A binder for this site on the DUF6299 family protein from Amycolatopsis has to cover a chemically mixed surface. Nonpolar side chains and prolines lie beside a patch of serines and threonines, and exposed backbone groups offer hydrogen bonds. The problem is to bury the greasy parts without leaving polar groups stranded. None of the binders described here has been made or assayed, and all structures and effects on binding are predictions.

The target sequence is: MSKRLATLATILATTGLLAAPPALADTSTITIDASGPLTVASAKVSGTYRCDRPVTPQTVFVSTSLGQNGISRTIGHGTFANCDGQPHSYTASGTFTEPPFVSGPVKATSLLMSLAATGLPLPNFLATATRDLSWQQ

The starting design, a minibinder of 70 residues, is: QEIIYRFIFTYDLPVDEMKLEMMKPLIRMALLKEFKDLLSKIDGDIEVIYIFKNNGKDYVLRFILNKDDN

Modelled complex:
């Protein structure tokens, strides 16, 4: 644990510009596969994505969320996307200790998101998809 | 006493509450990678605040980074 006698130093940096990632050909896609009912023990969403190689260093992720009645939960911590212009599959899986969902439809949302890989990680959304799936208690 | 370095960033992003929560762990992971060298050189923590503007509403993510994070 590092402690100093010196007074707290604060550096405030405010950027008012939209620091968009470089303009990629915006042909990225993502899908969500149909599946049987999801449960607290086996929440798993899969699909396919495609993105082109970035012109500047980017880290690209797939993230998936389930929503029902205004409540949502993200599945897992996201997965890295391989952006090489070819389709790739993904699986988002996780367990919930206390799912707020009831039996019936849930809306899955998958997001393909980039973050700048050098400098400040500034997000951009490349593609999104939604699909109604079934939740079963 | 601890030293806190604070960064605040504001820009437009078509975000909502769901996407904000989906972004949070991903941005944290990337921030830890980006600030690893700086954290090793300072005595203190780094605070990063994103303010995303969408349709007249501000969406805020706040991160505290320290040497023990990874």

In the starting model, the binder's first strand pairs with the target's N-terminal segment, its helix lies across the target's strands, and the loop between them meets target F125. Each mutant is compared with the reference, the best design up to that point, which is initially the starting design.

## Mutant 1: P14→T

Binder P14, in the loop leading to the helix, rests against target F125. Its replacement by threonine brings a large predicted loss, and the complex can no longer be modelled with confidence. Proline both restrains the backbone and offers a nonpolar ring to an aromatic neighbor, so threonine may give up loop shape and packing at once.

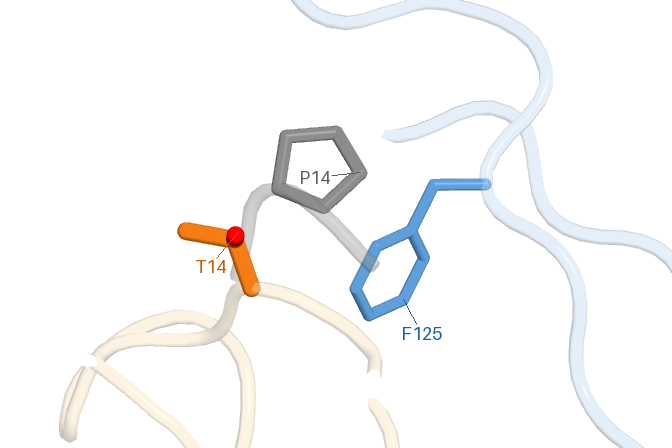
P14→T is shown near target F125, with the old side chain in gray, the new one in orange and target residues in blue. Each close-up shows one of several predicted models, with close polar atoms joined by dashes; the description keeps to bonds found in a majority of the models.

## Mutant 2: F7→Y

F7, on the binder's first strand, only grazes target I11. With tyrosine here, predicted affinity is higher, and the mutant becomes the reference. Y7 has no persistent partner on the target in this model, while binder R6 loses its contact with target T10, and binder I8 loses both target L12 and its backbone hydrogen bond to target A13. These changes do not explain the gain.

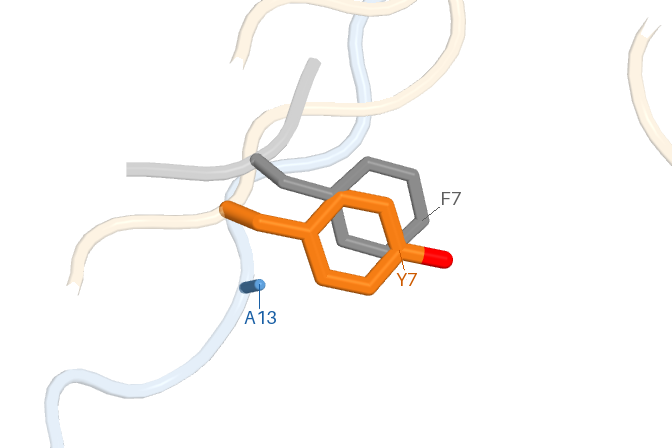
F7→Y is shown with target A13.

## Mutant 3: D12→I and I42→W

Neither binder D12, at the end of the first strand, nor I42, in a loop, is in regular contact with the target. Predicted binding is weaker for the double replacement. I12 does reach target L17 and A19 and forms backbone hydrogen bonds with target L18 and A20, while W42 stays clear of the interface. However, binder I27 and Y50 both lose their packing against target P123. The new strand pairing may come at the expense of that site, although a cost from the bulky tryptophan cannot be excluded.

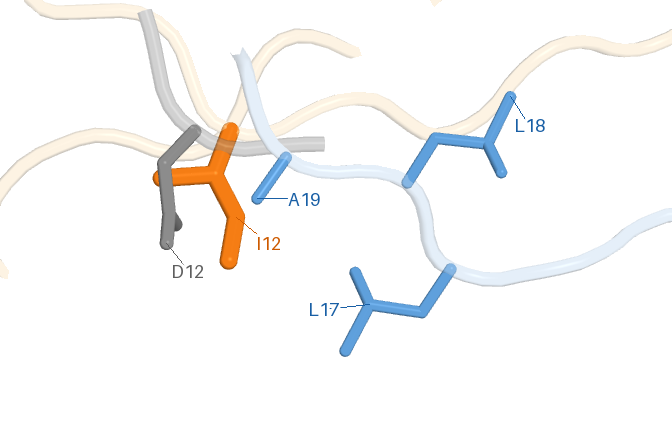
D12→I is shown with target L17, L18 and A19.

## Mutant 4: Y5→L and L13→Y

Binder Y5, on the first strand, has no lasting target contact, whereas the loop residue L13 lies against target F125. Together the replacements make predicted affinity much lower, and no reliable binding arrangement emerges. Position 13 is the likelier cause, since a rigid aromatic ring may not fit where leucine does, but the pair does not separate the two effects.

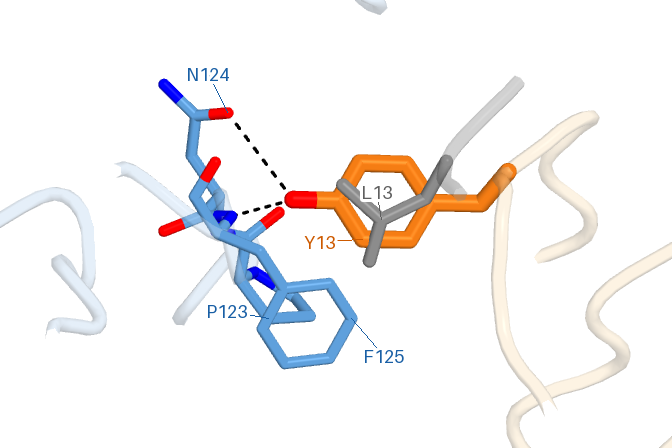
L13→Y is shown with target P123, N124 and F125.

## Mutant 5: Y11→F and M22→F

Y11, on the binder's first strand, touches target L18 and P123 and hydrogen-bonds to the P123 backbone. M22, on its helix, lies across target S63, T64 and S65. The outcome is a large predicted loss, with the binder's placement left uncertain. Phenylalanine lacks the hydroxyl of Y11 and is broader and stiffer than methionine, so a missing hydrogen bond, crowding against the target strand, or both could be responsible.

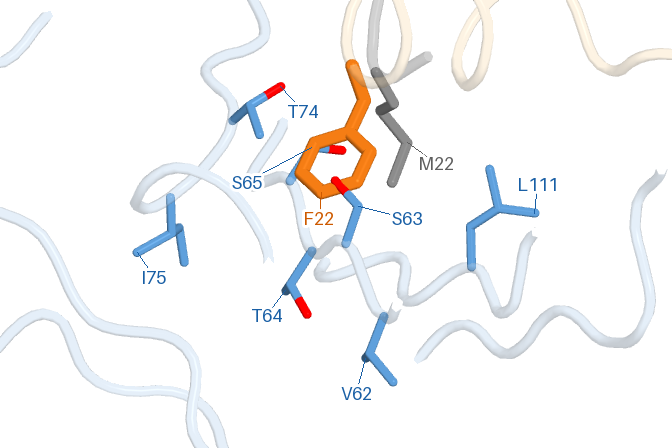
M22→F, with the mutant laid onto the earlier design's pose, is shown near target residues including S63, T64, S65 and L111.

## Mutant 6: Y50→I

From the binder's second strand, Y50 hydrogen-bonds to the backbone of target P121 and presses against target P123. Isoleucine makes predicted binding far weaker, and the model yields no trustworthy complex. The shorter, branched side chain has neither ring nor hydroxyl, and probably cannot fill the space beside these prolines.

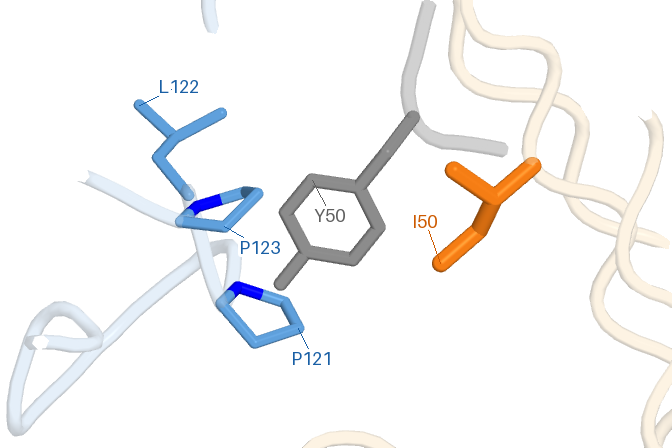
Y50→I is shown with target P121, L122 and P123.

## Mutant 7: M22→Q and Y50→V

These replacements alter binder M22, which covers target S63 to S65, and Y50, which engages target P121 and P123. Predicted affinity is again much lower, with no dependable docking. Valine is smaller still than isoleucine, so position 50 could account for the whole loss. Little can therefore be inferred about glutamine at position 22.

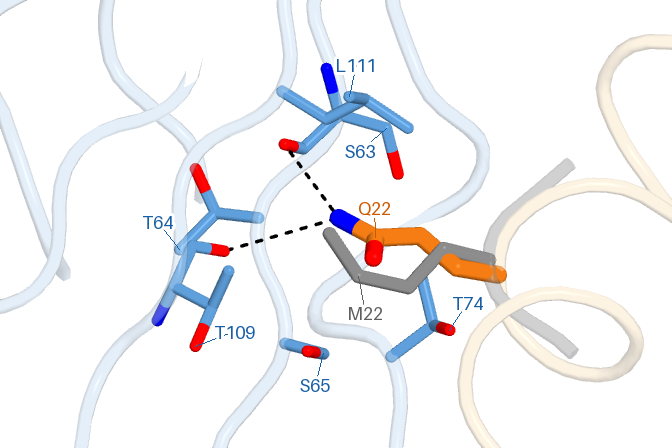
M22→Q is shown among target residues including S63, T64, S65 and L111.

## Mutant 8: K19→N

K19, early in the binder's helix, leans against target F125. Asparagine causes a large predicted loss and leaves the bound structure unresolved. Although lysine is charged at its tip, its methylene chain can cover an aromatic ring. Asparagine is short, polar and less favorable in a helix, so it plausibly weakens both the contact and the structure that supports it.

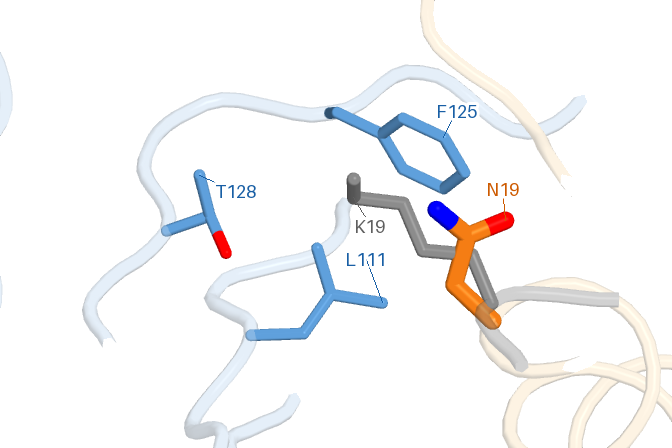
K19→N, with the mutant laid onto the earlier design's pose, is shown with target L111, F125 and T128.

## Mutant 9: L13→R

Here the binder's L13, a neighbor of target F125, is replaced on its own. Predicted binding is much weaker with arginine, and the binder finds no convincing position. Arginine brings length and charge to a nonpolar contact. Taken with the tyrosine in mutant 4, this suggests that the site prefers a compact hydrophobic side chain.

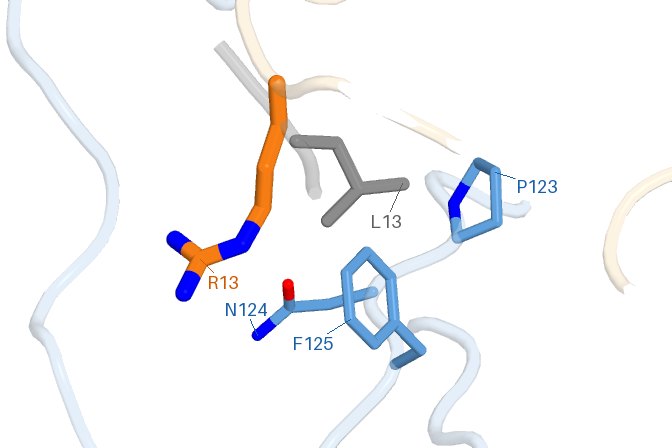
L13→R is shown with target P123, N124 and F125.

## Mutant 10: L31→R

L31, on the binder's helix, sits against target P121. Arginine lowers the predicted affinity. R31 still touches P121, but the binder settles differently. Its F9 trades target L120 for L122 and P123, its M22 gains a backbone hydrogen bond to target S63, and its Y11 loses both packing and hydrogen bonding with target P123. Accommodating a long, charged side chain beside the nonpolar loop may be what displaces these neighbors.

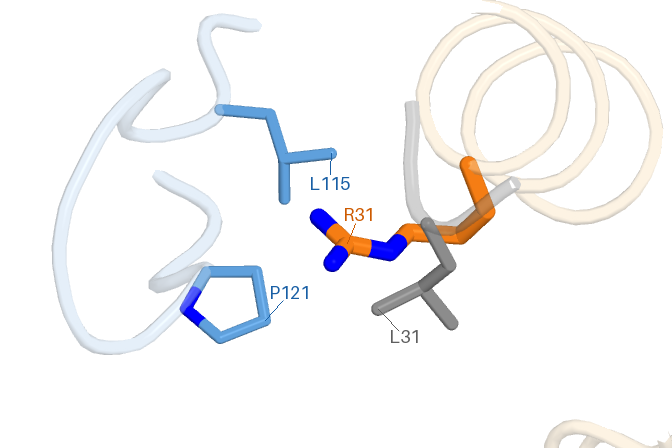
L31→R is shown with target L115 and P121.

## Mutant 11: Y50→F

This replacement removes only the hydroxyl from binder Y50, the residue that hydrogen-bonds to target P121 and contacts P123. Predicted affinity is essentially unchanged, and the reference keeps tyrosine. F50 merely brushes target L122. Elsewhere, binder Y11 gains target L122, binder I27 moves from target P123 to L115, and binder E34 hydrogen-bonds to the backbone of target G119. Set against isoleucine and valine, the result suggests that the ring matters more than the hydroxyl, perhaps partly by supporting the binder's own core.

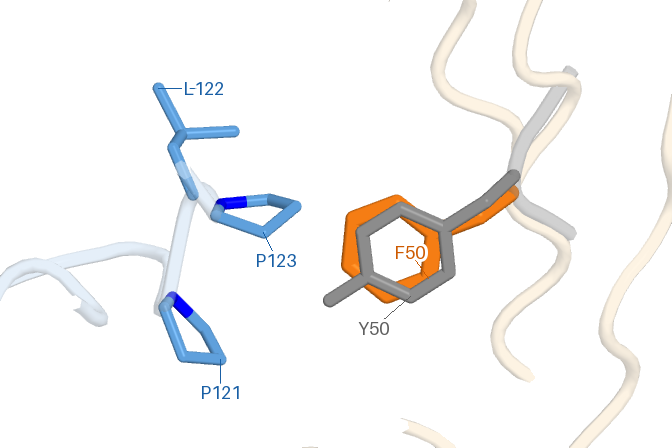
Y50→F is shown with target P121, L122 and P123.

## Mutant 12: Y11→Q and D12→E

Binder Y11 contacts target L18 and P123 and hydrogen-bonds to the P123 backbone, while the adjacent D12 has no stable target partner. The pair gives a predicted gain and is carried forward as the reference. Q11 preserves both interactions with P123 and touches target T15, which E12 only skims.

The binder also repositions. Its I4 forms a backbone hydrogen bond with target A9, and its Y5 and R6 meet target A9 and L8, respectively. Binder I27, A30 and E34 lose their respective contacts with target P123, P121 and G119. Glutamine may supply the hydrogen bond with less bulk, but the gain cannot be assigned to either replacement alone.

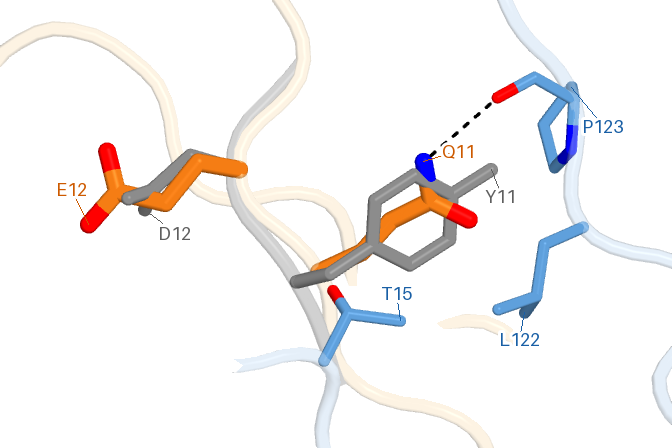
Y11→Q and D12→E, with the old binder laid onto the new pose, are shown with target T15, L122 and P123.

## Mutant 13: D45→P

D45 lies on the binder's second strand, away from the interface. Proline leaves predicted binding about where it was, and the replacement is not retained. P45 likewise makes no sustained target contact, and this position appears to tolerate the backbone restraint.

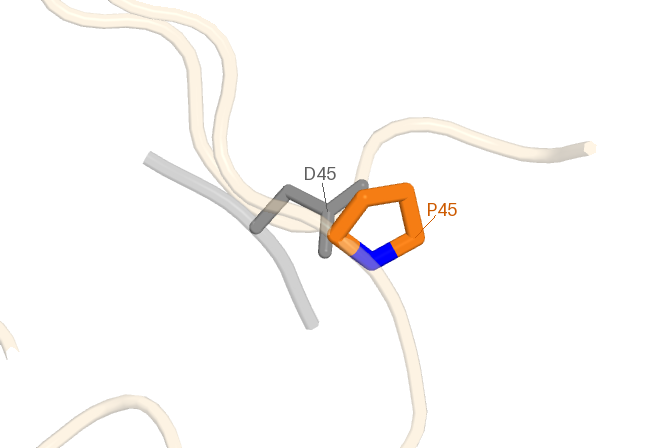
D45→P is shown, with no target residue close enough to be drawn.

## Mutant 14: E2→D and Q11→E

Binder E2, near the N terminus, lightly touches target A6, and Q11 contacts target T15 and P123 while hydrogen-bonding to the P123 backbone. A large predicted loss follows. D2 is as peripheral as E2, but E11 loses the hydrogen bond and only grazes target T15, L122 and P123. Binder R6 and F9 also part from target T10 and P121, respectively. Position 11 is the likely cause: tyrosine and glutamine can donate a hydrogen bond to a backbone carbonyl, whereas phenylalanine and charged glutamate cannot. Each was tested alongside another replacement, so this remains an inference.

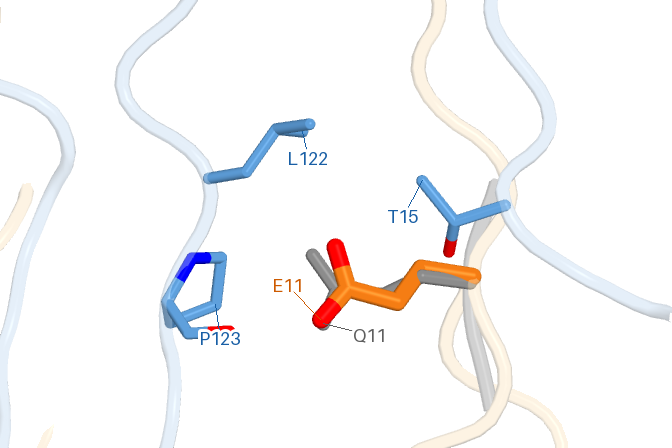
Q11→E is shown with target T15, L122 and P123.

## Mutant 15: V15→A and M18→E

V15, in the binder's loop, touches target F125, and M18, on the helix, lies over target S65 and T109. Predicted binding is stronger, making this mutant the reference. A15 has little contact with F125, while E18 keeps the packing against S65 and T109 and hydrogen-bonds to both. Binder A30 and E34 regain target P121 and G119, though binder F9 loses target P121. A carboxylate is a natural partner for two hydroxyls and offers the clearest explanation, but alanine may also contribute.

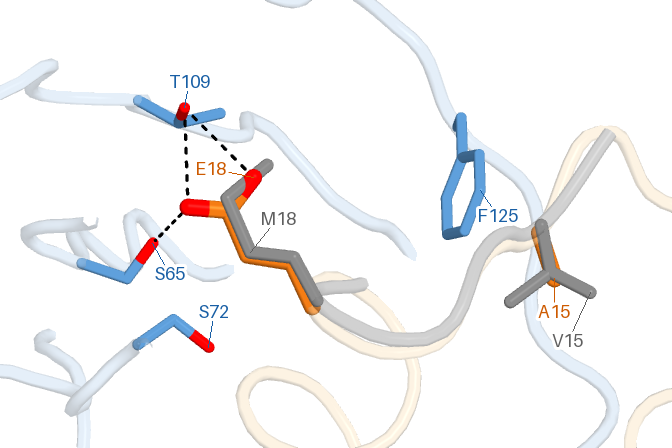
M18→E and V15→A are shown with target S65, S72, T109 and F125.

## Mutant 16: Y5→E and F9→V

Both positions are on the binder's first strand, where Y5 contacts target A9 and F9 contacts target A13 and L120. The replacements raise the predicted affinity and are retained. E5 has no consistent target contact, V9 is only loosely near target A13, L120 and L122, and binder E2 loses target A6. The contacts offer no explanation for the gain, though valine's preference for strands could help.

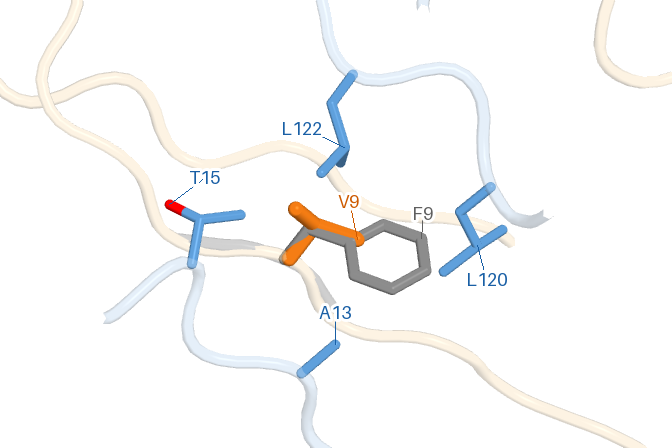
F9→V is shown with target A13, T15, L120 and L122.

## What the target asks of a binder

Mutant 16 is the best design overall, with a confidently modelled interface and predicted binding far stronger than at the start. It carries Y5→E, F7→Y, F9→V, Y11→Q, D12→E, V15→A and M18→E.

Its sequence is: QEIIERYIVTQELPADEEKLEMMKPLIRMALLKEFKDLLSKIDGDIEVIYIFKNNGKDYVLRFILNKDDN

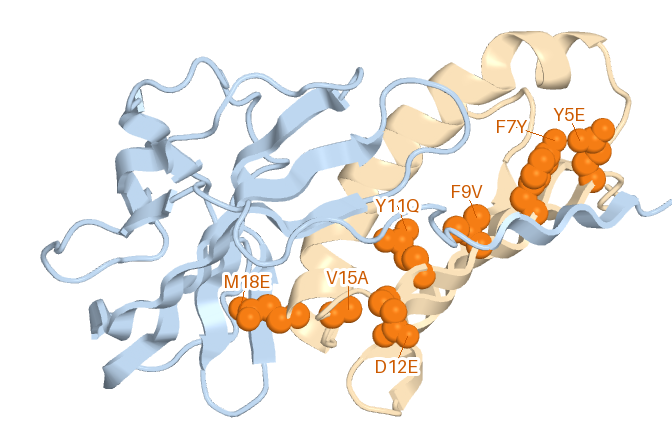
The final complex is shown with the target in pale blue, the binder in pale orange and the side chains that differ from the start as orange spheres.

The predictions favor close nonpolar packing along the target from L120 to F125. Binder L13, P14 and K19 surround target F125, and call for a compact hydrophobic residue, a proline and a long side chain, respectively. Binder position 50 favors an aromatic ring beside target P121 and P123, with the hydroxyl optional, and position 31 favors leucine over arginine. In the final model, binder Y7 also reaches target I11 and L120. Binder M22, M23, L26, M29, A30, F35 and F52 complete the packing, although none was varied on its own.

The favored polar groups have specific partners: a donor at binder position 11 for the backbone of target P123, and an acceptor such as glutamate at position 18 for target S65 and T109. Both preferences rest on paired replacements. The predictions argue against arginine at binder positions 13 and 31, threonine at 14, asparagine at 19 and a small branched residue at 50, and probably against an acid at 11. They also give no reason to pursue extra contacts with the target's N-terminal segment at the cost of the packing around its P123.